A tyrosine sits beside the last β-strand of the target, a phage protein, its ring forming part of a greasy patch. The starting design, a 68-residue minibinder, laid its own strand along that edge and rested two helices on the surface nearby.

Target sequence: MGTLTIDGKNKILATLTPTTIVLHNVDPTADPTANKVTQPVAIYFSEPNNGLIASEDTVNITVPASATVSHYSLWDANDKCVATGALSSPQFFAEEGIYVIASVSVDLNK

Starting binder: SSAAAAAGAGGPGPEEITVSLNSAKHLEKLLKNFKDYMKENPDDVPDAMKEVVKLLEVEIKALKKEEA

Co-folded model of the target and the binder:
């Protein structure tokens, strides 16, 4: 549960708001600058509301041919990695294609 | 139309990413990011970031207490 008020949560989100997403072929948690498959792709988030920010549109990420994407990293305006995680399943791109992300959300409540 | 073709997405799509920041472990990583930034830029730390560091420290302690 924690002790943060809604105002506290929104202040945290405002400071750490990611600005880009990068896809990786290896879990980037230990070194988020390594194993990047894609260039950074901009994400536009809503203003913090009730401890949540969410992307306002789909994010379409160009993946080069002969590449696998399996993980992501989120980056803020200070070039600090905010989060890493696994995609639902690894995806191999025999030819250049688009990896579609319907939404990205950052939630301090859950 | 053709721009909506998710070629190469072959698996389940479109992907939905949710980052849950309500764990002590994840908040500790974020705290480290802010502390590293402050260490790298000791004379250029926004007041908002200083407040967030304090908020994170308190919340991390509270979450660890709940997990124990």
């Amino acid at each position: 549960m924690g002790t943060l008020t809604i105002d506290g949560k929104n202040k945290i989100l405002a400071t750490l708001t990611p600005t880009t997403i990068v896809l990786h072929n290896v879990d980037p948690t230990a070194d988020p600058t390594a194993n990047k498959v894609t260039q950074p792709v901009a994400i536009y988030f809503s203003e913090p509301n009730n401890g949540l920010i969410a992307s306002e549109d789909t994010v379409n990420i160009t993946v080069p041919a002969s590449a696998t994407v399996s993980h992501y990293s989120l980056w803020d305006a200070n070039d600090k990695c905010v989060a890493t995680g696994a995609l639902s399943s690894p995806q191999f791109f025999a030819e250049e294609g688009i990896y579609v992300i319907a939404s990205v959300s950052v939630d301090l409540n859950k | 139309s053709s721009a909506a073709a998710a070629a190469g997405a072959g698996g389940p799509g479109p992907e939905e990413i949710t980052v849950s920041l309500n764990s002590a472990k994840h908040l500790e990583k974020l705290l480290k990011n802010f502390k590293d930034y402050m260490k790298e830029n000791p004379d250029d730390v926004p007041d908002a970031m200083k407040e967030v560091v304090k908020l994170l420290e308190v919340e991390i302690k509270a979450l660890k207490k709940e997990e124990a």

All structures, and all gains or losses in binding, were computed rather than measured. Each variant was made from the working design, the best binder up to that point, and mutations were always in the binder.

## Position 8

G to L at position 8 replaced a first-helix glycine that had no lasting contact with the target. The predicted verdict was an equivalent binder. Leucine found no steady partner either, and was not kept.

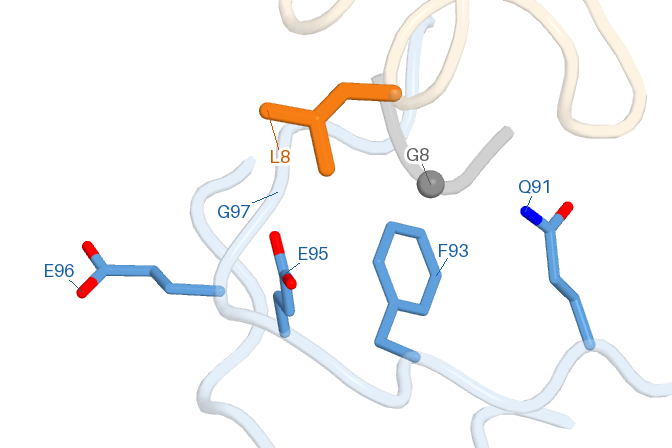
G to L at position 8, with the old residue gray, the new one orange, and target Q91, F93 and E95 blue. Only one of the repeated predictions is pictured each time, with dashes for its possible hydrogen bonds; the discussion ignores those that don't recur across predictions.

## Positions 16 and 17

E to H at position 16 came with I to L at 17. The glutamate had grazed target A102 and S103, while the isoleucine lay against target Y72, I101 and V104. The pair improved predicted binding and became the working design. H16 settled against A102 and hydrogen-bonded to S103, while L17 kept isoleucine's partners. Histidine's new bond may have helped, though neither mutation was tested alone.

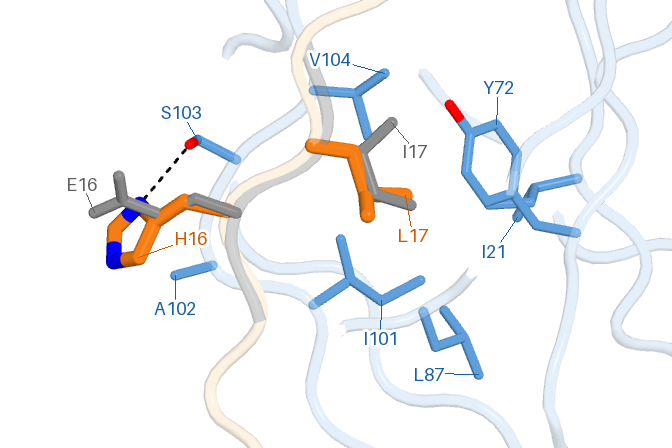
E to H at position 16 and I to L at 17, with target Y72, A102 and S103.

## Positions 20, 33 and 63

This variant combined S to I at position 20, N to F at 33 and L to M at 63. The originals touched target K110, K80 and G2 respectively, and N33 also hydrogen-bonded to the backbone of target C81. The trio appeared to compromise modelled binding and was dropped. F33 gained greasy contacts but lost that bond, a plausible cost, and the other two only skimmed the target.

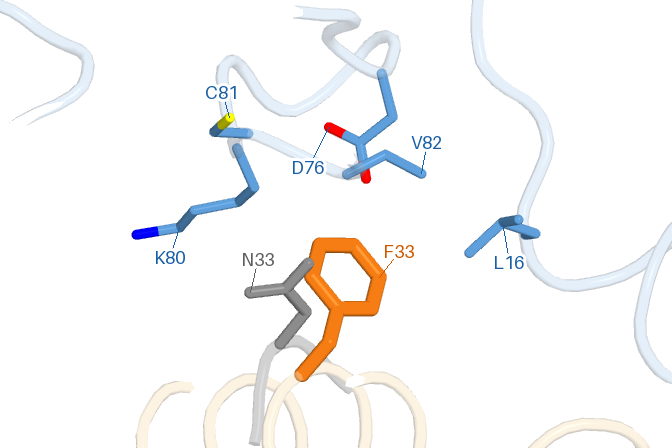
N to F at position 33, with target L16, K80, C81 and V82.

## Positions 17 and 51

L to I at position 17 restored the original residue beside target Y72, while E to W at 51 removed a salt bridge to target K11. Together they appeared highly detrimental to predicted binding, and no reliable complex emerged. Isoleucine had been tolerated earlier, so suspicion fell on trading a complementary charge for a bulky ring.

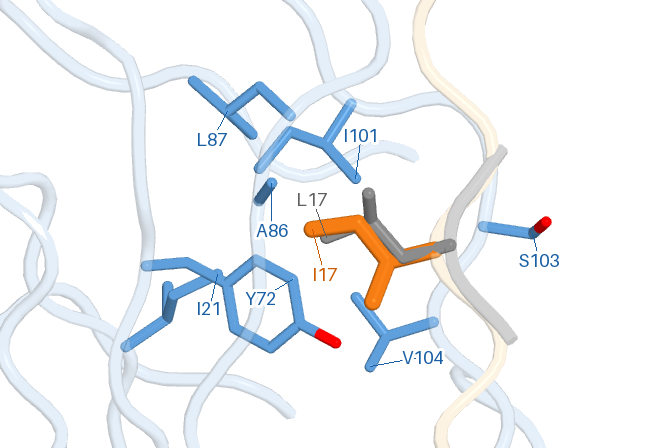
L to I at position 17, with target Y72, I101 and V104.

## Position 66

E to N at position 66 shortened a third-helix residue that hydrogen-bonded to the backbone of target M1. Afterward, computed affinity was about the same, so glutamate stayed. Asparagine made the same bond, suggesting that the charge was dispensable.

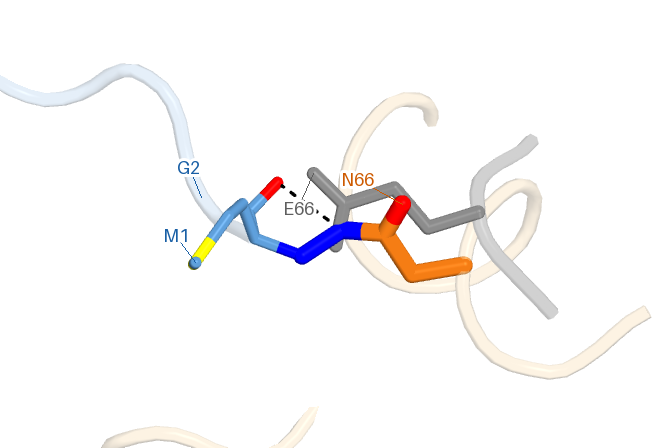
E to N at position 66, with target M1 and G2.

## Positions 15 and 43

E to P at position 15 and D to G at 43 altered two loops. E15 had an extensive network, including hydrogen bonds to target S88 and Y99, whereas D43 had no regular partner. The computed verdict was an improved binder, and both were carried forward. P15 retained only a backbone bond to target A102, so the contacts did not explain the gain. Proline may have stiffened the approach to the strand.

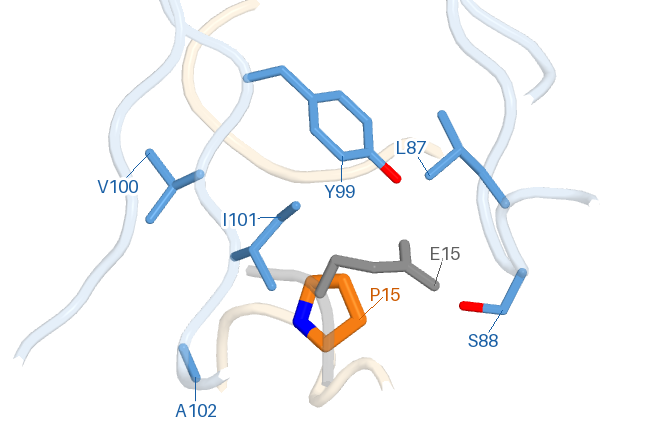
E to P at position 15, with target S88, Y99 and A102.

## Positions 21, 51 and 52

Next came L to V at position 21, E to K at 51 and V to A at 52. L21 had rested on target V106 and L108, E51 paired with target K11, and V52 covered target K11, I12 and T15. The combination sharply reduced predicted binding, and the binder could not be placed with confidence. Smaller hydrophobic side chains and a lysine facing another lysine could both have contributed.

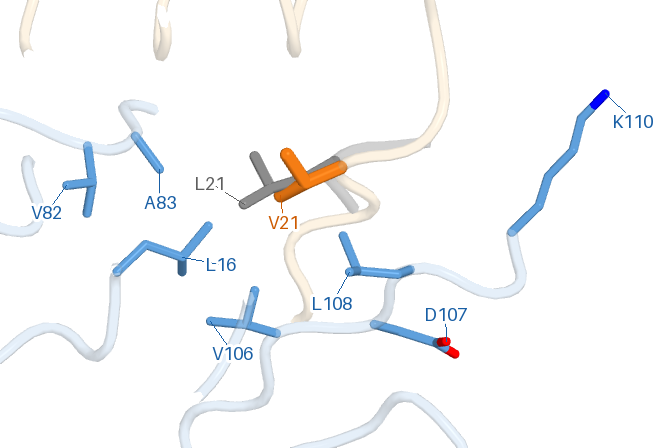
L to V at position 21, with target V106, D107 and L108.

## Positions 52 and 59

V to A at position 52, against the target's helix, returned alongside E to L at 59. E59 had hydrogen-bonded to the backbone of target G2, T3 and L4. In the model, binding appeared badly compromised. A52 reached only target T15 and L59 only L4. Alanine was probably too small, and leucine's side chain cannot accept hydrogen bonds.

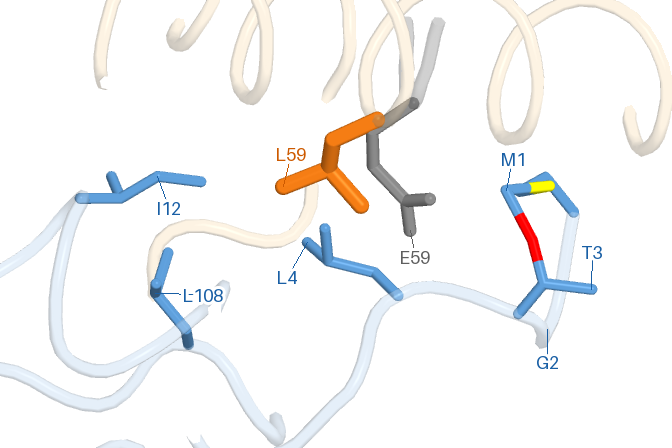
E to L at position 59, with target G2, T3 and L4.

## Position 20

S to Y at position 20 enlarged a strand residue that only brushed target D107 and K110. It appeared beneficial to predicted binding and joined the working design. Tyrosine lay against D107, and binder E66 gained a bond to the backbone of target G2. The ring likely covered surface beyond serine's reach, and tyrosine also suits β-strands.

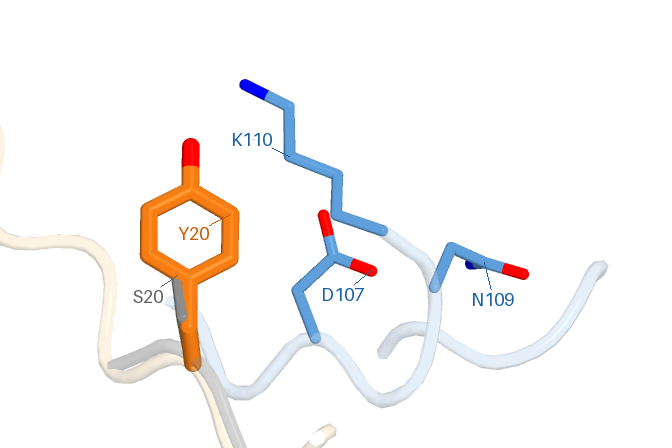
S to Y at position 20, with target D107, N109 and K110.

## Positions 30 and 48

L to I at position 30 reshaped a contact with target L16 and V82, and A to I at 48 enlarged a residue just within reach of target T15. Expected affinity was essentially unchanged, and neither was kept. I30 held the same partners and I48 met target K11, but binder L55 lost target G8, perhaps an even trade.

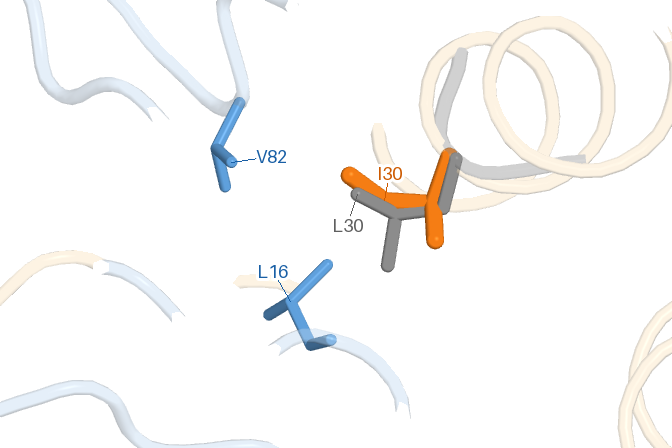
L to I at position 30, with target L16 and V82.

## Positions 2, 29 and 62

This variant made S to N at position 2, K to V at 29 and A to V at 62. S2 had no stable contact, K29 leaned on target C81, and A62 grazed target G2 and T3. The prediction was an improved binder, and all three were adopted. N2 and V29 made only glancing contacts, while V62 sat against G2 and T3. That closer fit may have helped, but its share was not isolated.

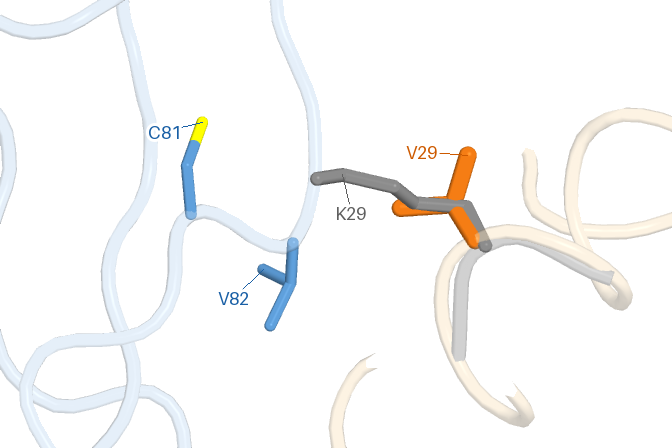
K to V at position 29, with target C81 and V82.

## Position 52

V to K at position 52 put a charge where valine met target K11, I12 and T15. It greatly reduced predicted binding, leaving no trustworthy arrangement of the chains. A long, positive side chain probably suited neither the greasy I12 nor the neighboring K11.

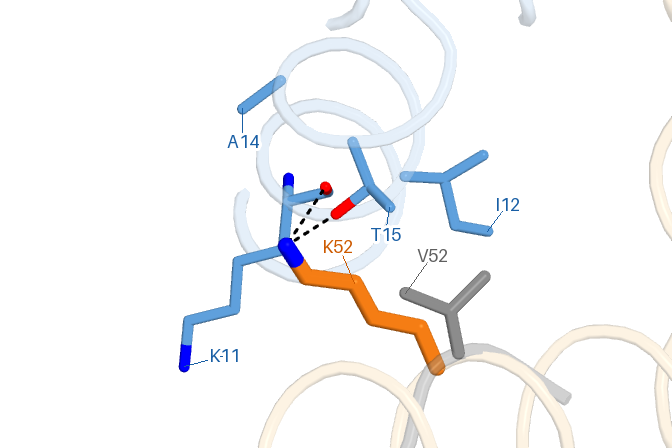
V to K at position 52, with target K11, I12 and T15.

## Positions 22 and 33

N to W at position 22 and N to I at 33 replaced two asparagines bonded to the target's backbone, the first at N109 and K110, the second at C81. Computed binding appeared to suffer severely. Both replacements still touched the target but lost those bonds, suggesting that hydrophobic contact was a poor substitute.

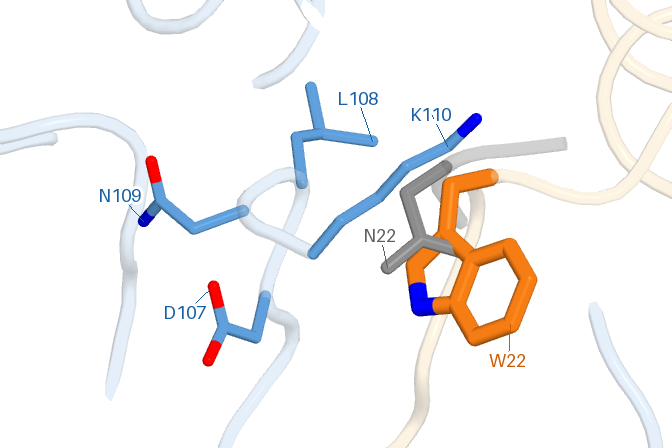
N to W at position 22, with target N109 and K110.

## Positions 1, 19 and 55

S to T at position 1 accompanied V to N at 19 and L to V at 55. S1 had no steady partner, V19 nestled against target Y72, L74 and V106, and L55 skimmed target L4 and G8. The set appeared very detrimental to modelled binding and gave no dependable structure. A polar amide in valine's greasy pocket was a likely contributor.

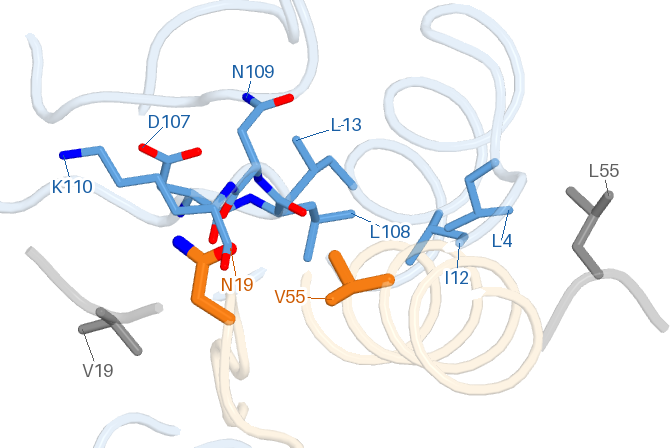
V to N at position 19 and L to V at 55, overlaid on the working design's pose, with target L4, I12 and L108.

## Positions 19 and 21

V to H at position 19 and L to Q at 21 changed two hydrophobic residues that shared target V106. Predicted affinity afterward was far lower. Backbone pairing survived, but both side chains left V106 and bonded to the target's backbone at T84 and V82. Those bonds apparently did not repay the lost hydrophobic packing.

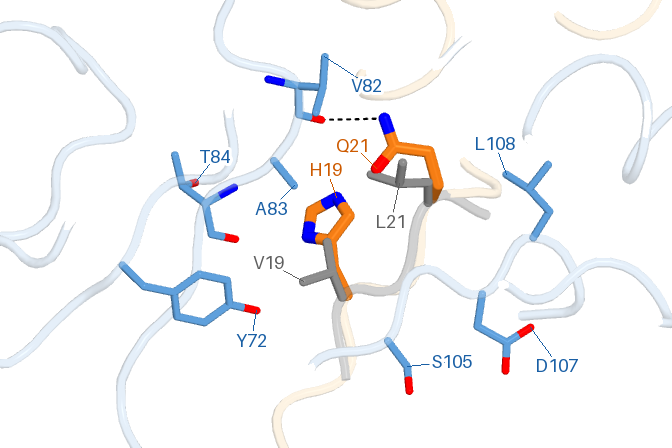
V to H at position 19 and L to Q at 21, with target V82, A83 and T84.

## Positions 29 and 33

V to I at position 29, on the fringe of target C81 and V82, came with N to L at 33, the residue bonded to C81. The modelled verdict was an impaired binder. I29 stayed peripheral, while L33 touched target K80 and V82 without the bond. Binder E40 also lost its salt bridge to K80, and either loss could have mattered.

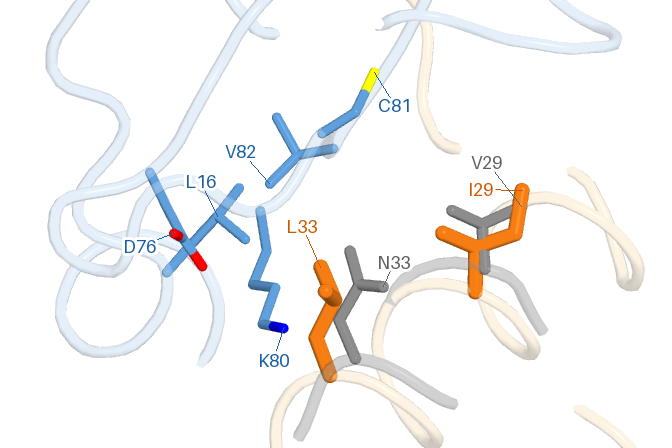
V to I at position 29 and N to L at 33, with target K80, C81 and V82.

## Positions 22 and 33 revisited

N to S at position 22 and N to L at 33 again replaced the asparagines holding target N109, K110 and C81. The effect on predicted binding was a steep reduction. S22 bonded to K110 but not N109, and L33 lacked the bond to C81. Every variant at 33 lost that bond and fared worse, hinting at its importance, though each carried other mutations.

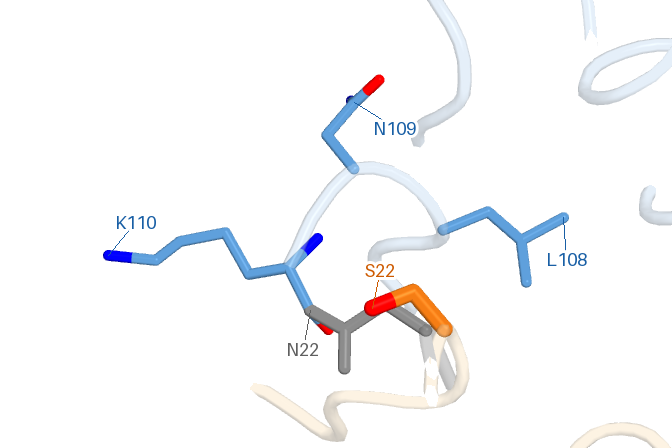
N to S at position 22, with target L108, N109 and K110.

## What the target wants

The best design was the one completed by the mutations at positions 2, 29 and 62: SNAAAAAGAGGPGPPHLTVYLNSAKHLEVLLKNFKDYMKENPGDVPDAMKEVVKLLEVEIKVLKKEEA

It also carried P15, H16, L17, Y20 and G43. It was predicted to bind far better than the start, with a confidently modelled interface.

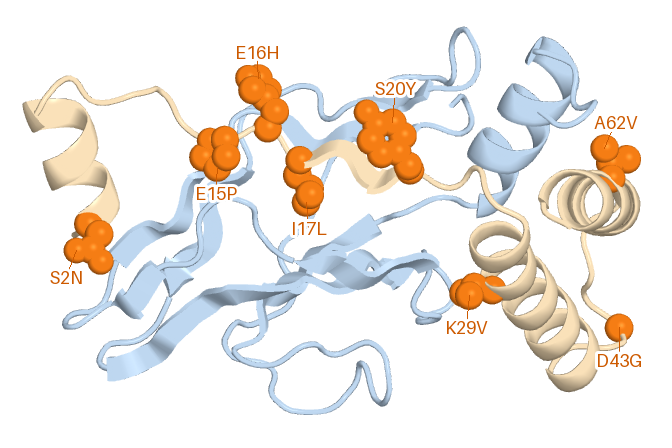
The final complex, with the target pale blue, the binder pale orange and side chains that differ from the start as orange spheres.

The predictions favored a binder strand paired with the target's backbone from A102 to D107. Hydrophobic residues at binder positions 17, 19 and 21 covered target Y72, V104, V106 and L108, with proline and histidine leading in and tyrosine at 20 lying over D107.

On the helices, they favored a branched hydrophobic residue at 30, and valines at 52 and 62. Polar side chains were preferred where the target offered backbone or charge: asparagines at 22 and 33, glutamate at 59 for the target's N-terminal stretch, and glutamate at 51 opposite target K11. Positions 8, 48 and 66 tolerated the substitutions tried.

The predictions argued most directly against lysine at 52. With less certainty, since those mutations came in groups, they also disfavored shrinking 52, putting polar residues at 19 or 21, and trading the hydrogen bonds at 22, 33 or 59 for hydrophobic bulk.